Interviewer: This site sets a mixed chemical problem. Acidic groups lie close to a basic one, with greasy and aromatic surface between them, so a binder has to pair charges and bury oily side chains at once. The target is a DUF4160 domain-containing protein from Senegalimassilia, and the binder is a 91-residue minibinder.
Target sequence: MGMTPIYFREGGLAFGWFSNESGEPAHVHVFKGKDRSTSAKFWLNEDGPELAHNKARLSDRELRIAYAHINANRYRLMARWLSQFGA
Starting binder sequence: DHELLGLRIRIVRERGRFVIVVNARVRERRTGRVERRVYRLVADPKRPSRVEEARDLNTGEPLSKAKRRRLSRYFLIAELVRSAAEAAKRQ

The predicted pose of the binder on its target:
């Protein structure tokens, strides 16, 4: 039952969260293709996204594209994260 | 040829311009060396595809027009500046 909530898809990338998140600052995961076992993780800081790790081994181009999409959607992503995982 | 390990791009408004600080950590694939690349760019929100100034903060040196255009395309600066300009309008 460990569904990965996907908020949106763009350019072969999917943006969302693992089904159980706890105790971390606001963030979003980026998944490539259909693989949901690993991700690239970005913190949702007030002054913009910050790449935390790239365990899914996205290319540099994919990371930069993901950064721009997360940046453009960061208020929506923050609101969705708080709705799903905020106290 | 590089692997991007870390990326944070701060954009602040100063004197009717956006100041963009790109902080990237990269691994050079041939050597395995990790380094931090830090650039300061200045863009007009009315012409976000046009970086007016650029400086390498590690060396303190200004960047050529060719290099600043390449960095702007590489880091999608125009898209980031447009997003910042639109967010400012929502106030």
């Amino acid at each position: 039952m460990g569904m990965t909530p996907i908020y949106f898809r763009e350019g072969g990338l999917a943006f969302g969260w693992f089904s159980n998140e706890s105790g971390e600052p606001a963030h979003v995961h980026v998944f490539k293709g259909k693989d949901r076992s690993t991700s690239a993780k970005f913190w949702l800081n007030e002054d913009g996204p910050e790449l935390a790790h790239n365990k899914a081994r996205l290319s540099d181009r994919e990371l930069r594209i993901a950064y721009a999409h997360i940046n453009a959607n960061r208020y929506r992503l923050m609101a969705r994260w708080l709705s799903q995982f905020g106290a | 040829d590089h692997e991007l390990l870390g990326l944070r791009i701060r954009i602040v408004r100063e004197r009717g311009r956006f100041v963009i600080v790109v902080n990237a950590r990269v691994r050079e694939r041939r050597t395995g060396r990790v380094e931090r690349r830090v650039y300061r760019l200045v863009a007009d929100p009315k012409r976000p595809s046009r970086v007016e100034e650029a400086r390498d903060l590690n060396t303190g040196e200004p960047l050529s027009k060719a290099k600043r255009r390449r960095l702007s395309r590489y880091f999608l600066i125009a898209e980031l500046v447009r997003s910042a300009a639109e967010a400012a309008k929502r106030q």
How does the starting design meet the site?

Designer: Mostly with its first strand and two helices. On that strand, the binder's Leu4 and Leu7 bring greasy side chains, Ile9 covers the target's Tyr67, and Arg8 and Arg10 face the target's Asp47 and Glu50. Further along, Tyr74, Leu76 and Leu80 cover the target's helical surface from Arg64 to Asn71. All of this, effects included, comes from a structure prediction model, and real binding may differ.

Interviewer: Take arginine in place of Tyr74. How does that mutant compare with the parent sequence in its binding to the target?

Designer: Tyr74, on the binder's first helix, hydrogen-bonds to the target's Asp60 and Arg64 and lies against Arg64. The mutant is predicted to bind far worse, so the parent sequence stays. Arg74 still leans on Arg64, but now two positive charges sit close together, which probably costs binding. Arg8 also loses its packing on Glu50, and Arg10 its salt bridge with Asp47.

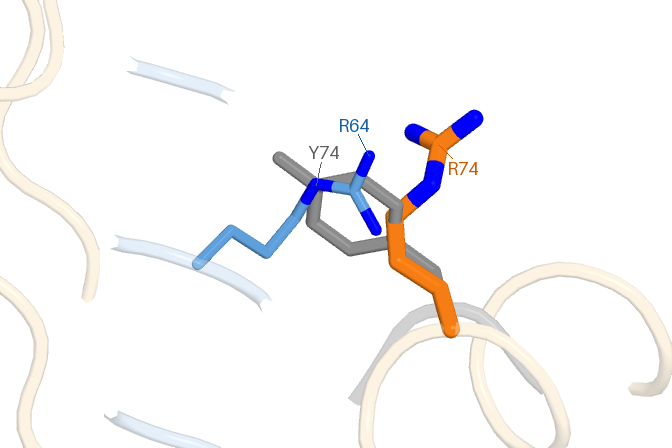
Arginine in place of the binder's Tyr74 beside the target's Arg64, with the old side chain gray, the new one orange and the target blue. These views use one predicted model apiece and draw its polar contacts as dashes; the discussion ignores those that don't recur across predictions.

Interviewer: Next, glutamate in place of Leu7 together with glutamine in place of Ile9. Does the pair sacrifice binding strength?

Designer: Leu7 pairs backbone to backbone with the target's Leu51, and its side chain rests on Tyr67. Ile9 also covers Tyr67, and its backbone hydrogen-bonds there. Yes, a large share of the strength is predicted to go, and the parent sequence is unchanged. The model settles on no reliable placement for either new residue. Putting a charged and a polar side chain against an aromatic ring is a likely cause, though the two effects can't be separated.

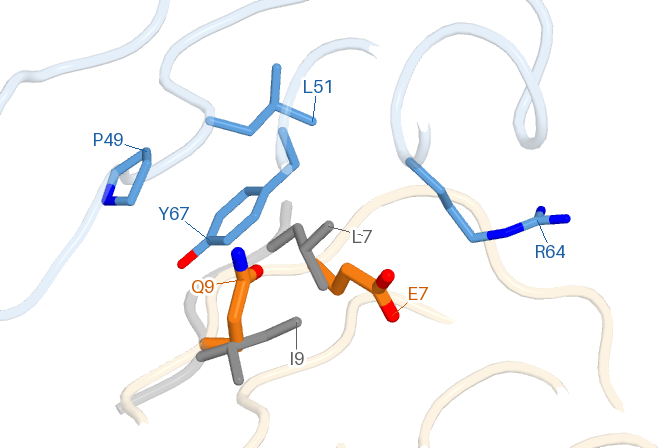
Glutamate in place of Leu7 and glutamine in place of Ile9, near the target's Pro49, Leu51, Arg64 and Tyr67.

Interviewer: Now valine in place of Ile9, combined with arginine in place of Tyr74. Claim: this mutant is a better binder than the parent sequence. Agree or disagree?

Designer: The old residues are the ones already described, Ile9 on Tyr67 and Tyr74 on Arg64. Disagree; the prediction is about equal, and the parent sequence is kept. The whole pose shifts. Val9 now pairs through its backbone with the target's Asp47 and Arg74 and packs on Asn71. Leu4 and Leu7 give up their backbone bonds to Asp60 and Leu51, while Arg74 of the binder still crowds the target's Arg64. The new contacts may offset the lost ones, but valine was not tried alone, so its own share is unknown.

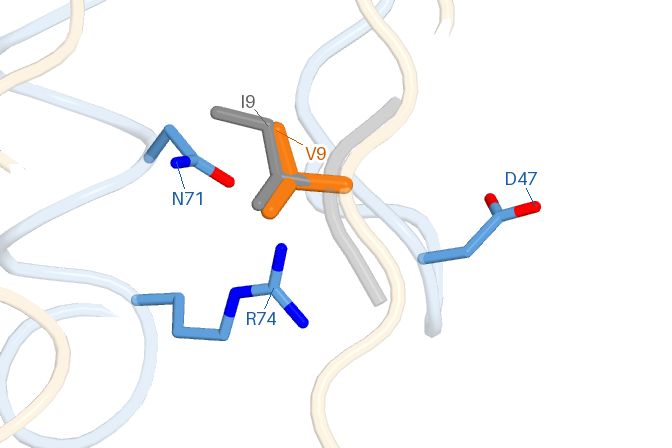
Valine in place of Ile9, with the target's Asp47, Asn71 and Arg74.

Interviewer: Proline in place of Leu4. Which direction does the affinity for the target move?

Designer: Leu4's backbone hydrogen-bonds to the target's Asp60, and its side chain packs on Asp60 and Leu63. The predicted move is sharply downward, so the parent sequence holds. The new residue has no dependable position in the model. Proline is a poor fit for a strand and lacks the backbone N–H other residues have, which probably upsets this edge.

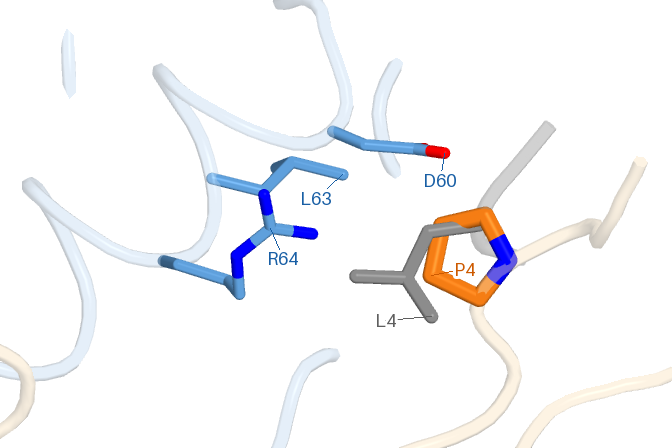
Proline in place of Leu4, near the target's Asp60, Leu63 and Arg64.

Interviewer: Methionine in place of Leu7 keeps the position greasy. Would it tighten or loosen the grip on the target?

Designer: Leu7 is the residue paired with Leu51 and resting on Tyr67. Loosen it, and by a wide margin, according to the model; the parent sequence remains. Met7 can't be placed with confidence. Since methionine is also hydrophobic, oiliness alone seems insufficient here; its longer, floppier side chain may fit less well.

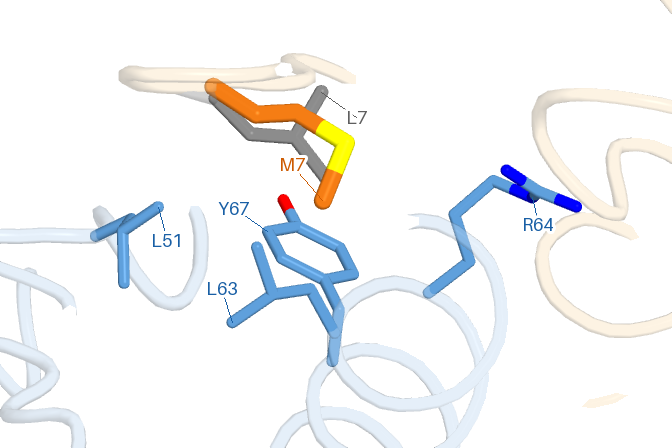
Methionine in place of Leu7, near the target's Leu51, Leu63, Arg64 and Tyr67.

Interviewer: What happens to binding of the target when the binder carries arginine in place of Glu3 and glutamine in place of Glu14?

Designer: Glu3 just grazes the target's Asp60, and Glu14 has no lasting contact. Binding probably deteriorates badly, and the parent sequence stands. Neither new residue is placed reliably. An arginine near an aspartate looks favorable on charge alone, so the contacts don't explain the drop, and either replacement could be responsible.

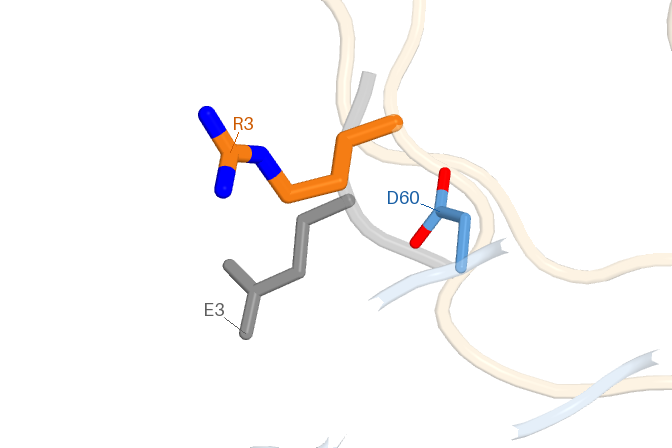
Arginine in place of Glu3, near the target's Asp60.

Interviewer: Tryptophan in place of Gly6, with phenylalanine in place of Leu76. How does the mutant compare with the parent sequence?

Designer: Gly6 makes only slight contact with the target's Leu51, while Leu76 packs on Arg64 and Ile65. The mutant is predicted to bind worse, so nothing is carried forward. Yet Trp6 now lies against Glu50, and Phe76 keeps both of its neighbors and adds Ala68. Contacts alone don't account for the loss; two bulkier side chains may strain the fit.

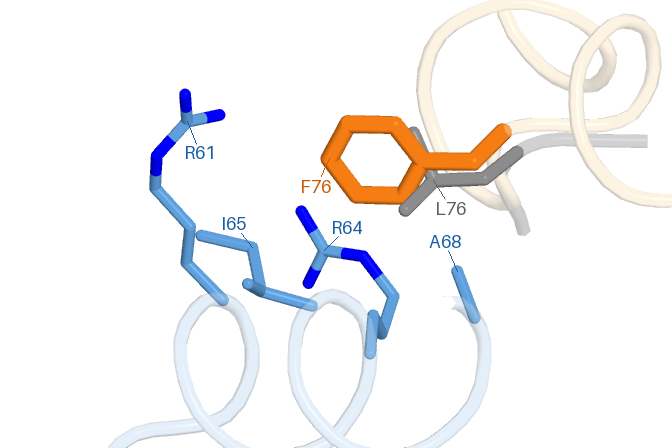
Phenylalanine in place of Leu76, with the target's Arg61, Arg64, Ile65 and Ala68.

Interviewer: Isoleucine in place of Leu76, on its own. Does it sacrifice binding strength?

Designer: Leu76 is the loop residue covering Arg64 and Ile65. Yes, the predicted sacrifice is large, and the parent sequence is retained. The model finds no trustworthy position for Ile76. The two side chains are equally greasy and equal in size, so the difference in branching is the likeliest culprit.

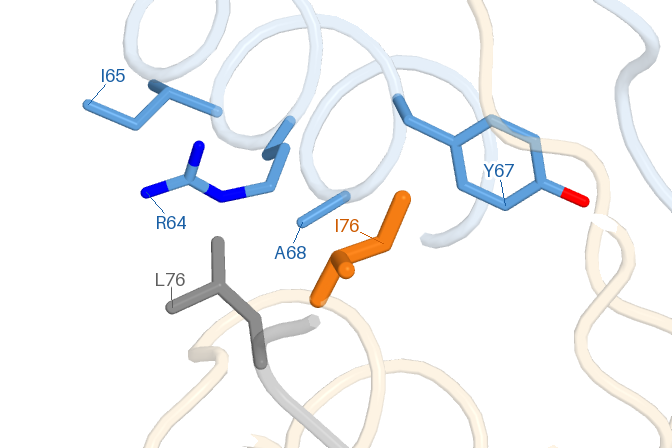
Isoleucine in place of Leu76, near the target's Arg64, Ile65, Tyr67 and Ala68.

Interviewer: Valine in place of Arg10 and serine in place of Leu76. Claim: this mutant is a better binder than the parent sequence. Agree or disagree?

Designer: Arg10 packs on the target's Asp47 and forms a salt bridge with it; Leu76 covers Arg64 and Ile65. Disagree; it is predicted to bind far worse, and the parent sequence stays put. Neither replacement settles into a clear pose. Valine can't pair with an acid and serine offers little greasy surface, so both may contribute.

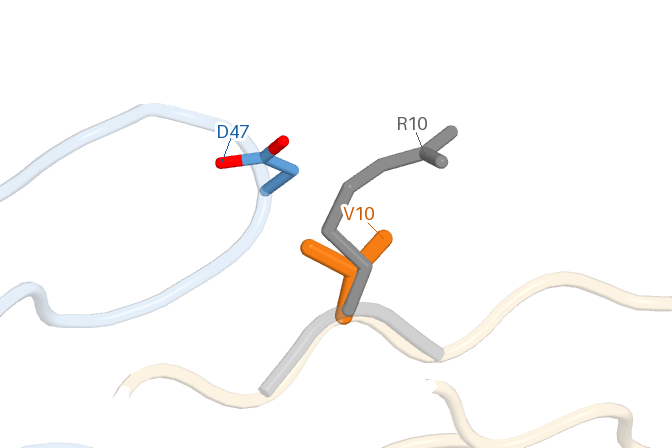
Valine in place of Arg10, near the target's Asp47.

Interviewer: Asparagine in place of Arg8. Which direction does the affinity move?

Designer: Arg8 bridges the target's Asp47 and Glu50 and packs on Glu50. Downward, by prediction, though less steeply than for many of the earlier mutants; the parent sequence is kept. Asn8 only skims the stretch from Asp47 to Glu50, plus Tyr67, and Leu80 loses its hold on Ala68. Asparagine carries no charge, so the missing salt bridges are a reasonable explanation.

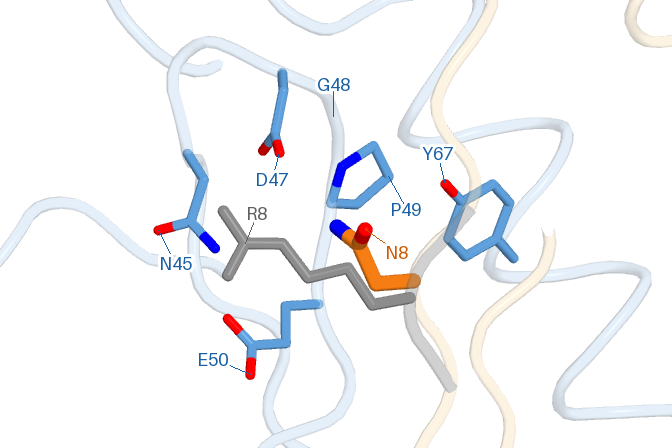
Asparagine in place of Arg8, with the target's Asn45, Asp47, Gly48, Pro49, Glu50 and Tyr67.

Interviewer: Methionine in place of Arg8 and leucine in place of Ile9. Would they tighten or loosen the grip?

Designer: Arg8 holds the two acids, and Ile9 sits on Tyr67. Loosen it greatly, the model suggests, leaving the parent sequence as it was. Both new residues lack a confident placement. Methionine gives up the positive charge facing Asp47 and Glu50, a probable cost; what Leu9 adds or removes can't be told apart.

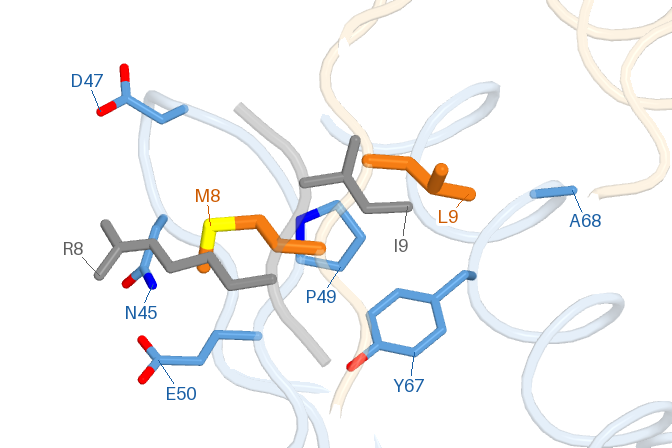
Methionine in place of Arg8 and leucine in place of Ile9, near the target's Asn45, Asp47, Pro49, Glu50, Tyr67 and Ala68.

Interviewer: What happens to binding when the binder carries histidine in place of Arg10 and phenylalanine in place of Leu80?

Designer: Arg10 pairs with Asp47, and Leu80, on the second helix, packs on Tyr67, Ala68 and Asn71. Binding probably deteriorates severely, so the parent sequence is untouched. The predicted positions of both residues are unreliable. Histidine is a weaker positive partner than arginine, and phenylalanine is bulkier than leucine; either could matter.

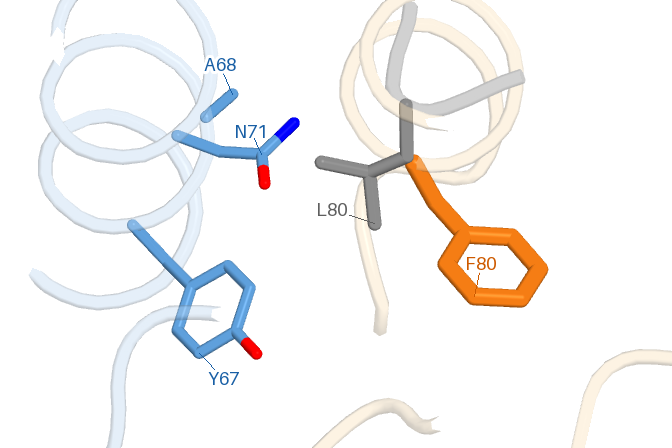
Phenylalanine in place of Leu80, near the target's Tyr67, Ala68 and Asn71.

Interviewer: Alanine in place of Pro62, with aspartate in place of Glu79. How does this mutant compare with the parent sequence?

Designer: Neither old residue has a steady contact with the target. The mutant is predicted to bind better, so both replacements are carried forward into a new parent sequence. The new residues don't touch the target steadily either, and Arg10 even loses its salt bridge with Asp47. The contacts don't explain the gain, and it can't be assigned to one replacement.

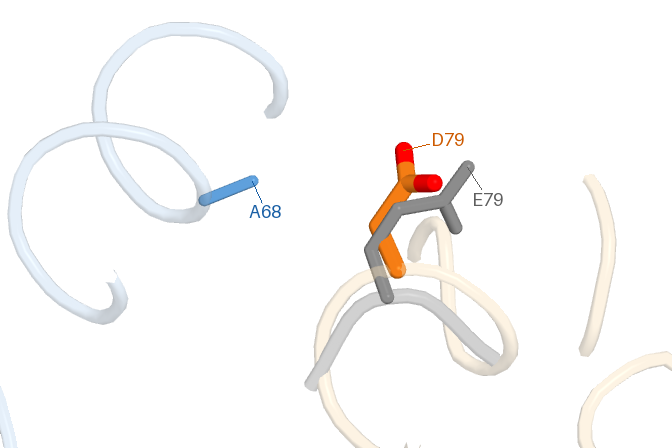
Aspartate in place of Glu79, near the target's Ala68.

Interviewer: On that new parent sequence, arginine in place of Tyr74 again. Does it sacrifice binding strength?

Designer: Tyr74 still hydrogen-bonds to the target's Arg64 and packs on it. Yes, heavily, by prediction, and the parent sequence keeps its tyrosine. This time Arg74 has no dependable pose. Repulsion between the two arginines remains the plausible reason.

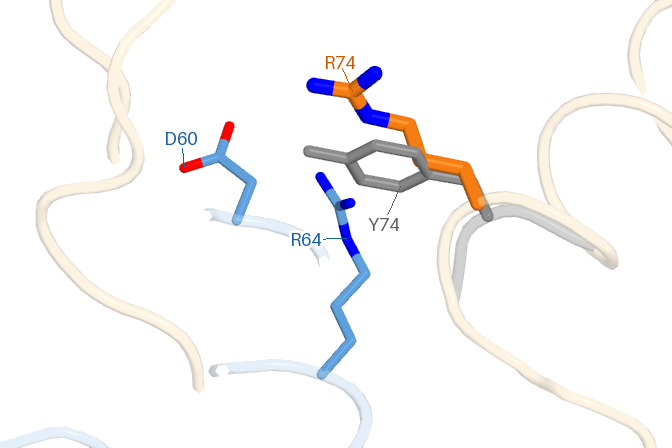
Arginine in place of Tyr74 in the newer parent sequence, near the target's Asp60 and Arg64.

Interviewer: Isoleucine in place of Phe75, right next door. Claim: it is a better binder than the parent sequence. Agree or disagree?

Designer: Phe75 only brushes the target's Arg64. Disagree; the model expects far worse binding, and the parent sequence is unchanged. Ile75 is not placed confidently. So slight a contact doesn't explain so large a loss; perhaps the aromatic ring matters more within the binder itself.

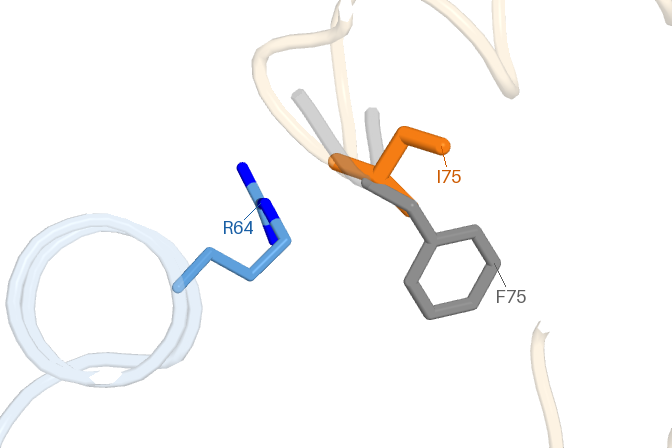
Isoleucine in place of Phe75, near the target's Arg64.

Interviewer: Glutamine in place of Glu3, with nothing else altered. Which direction does the affinity move?

Designer: Glu3 lightly touches the target's Asp60, acid beside acid. Upward, the model predicts, so Gln3 joins Ala62 and Asp79 in the parent sequence. Gln3 touches Asp60 just as lightly, and Arg10 regains its salt bridge with Asp47. Removing a like charge near Asp60 may help, though the arginine mutant, which also changed Glu14, shows that charge is not a sure guide here.

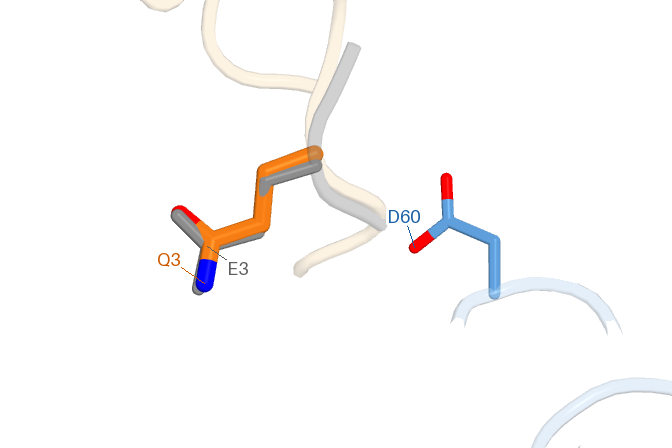
Glutamine in place of Glu3, near the target's Asp60.

Interviewer: Alanine in place of Arg8 and valine in place of Leu76. Would they tighten or loosen the grip?

Designer: Arg8 bridges Asp47 and Glu50, while Leu76 covers Arg64 and Ile65. Loosen it markedly, in the model's estimate; the parent sequence stays. Neither residue finds a clear position. Alanine has no charge to offer the acids and valine is smaller than leucine, so both may play a part.

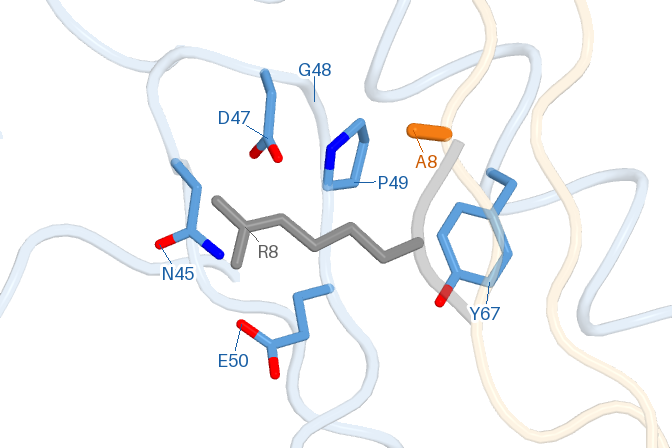
Alanine in place of Arg8, near the target's Asn45, Asp47, Gly48, Pro49, Glu50 and Tyr67.

Interviewer: Which design stands as the best overall, then?

Designer: The one carrying Gln3, Ala62 and Asp79. It is predicted to bind far better than the starting design, with nearly the same contacts.
Best binder sequence: DHQLLGLRIRIVRERGRFVIVVNARVRERRTGRVERRVYRLVADPKRPSRVEEARDLNTGEALSKAKRRRLSRYFLIADLVRSAAEAAKRQ

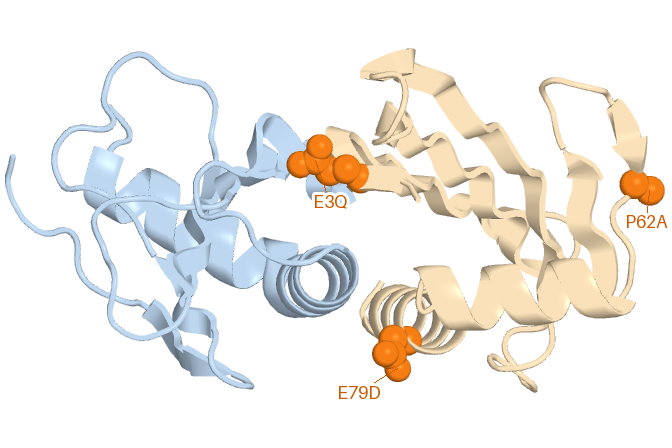
The whole final complex, target pale blue and binder pale orange, with the side chains that differ from the start as orange spheres.

Interviewer: What does this target want from a binder?

Designer: The predictions favor an arginine at position 8, facing Asp47 and Glu50; every uncharged substitute there does worse, though only asparagine was tried alone. Arg10 looks useful against Asp47, but its replacements always came with others, and one improved mutant lacks its salt bridge. Leucine is favored at 4 and 7, where proline and methionine each fail alone, and at 76, where even isoleucine does. Leu80 and Ile9 suit the surface around Tyr67, with less certainty, since neither was tested by itself.

At 74, tyrosine is favored beside Arg64. Arginine there fares badly alone, and holds level only alongside Val9 in a shifted pose. Phe75 is best left aromatic, despite its faint contact. At 3, neutral glutamine is favored over glutamate near Asp60. What to avoid, then, is a positive charge crowding Arg64, the loss of positive charge opposite the acids, and the assumption that one greasy side chain can stand in for another. The gain from Ala62 and Asp79 is also a reminder that positions away from the interface can matter, even when the contacts don't say why.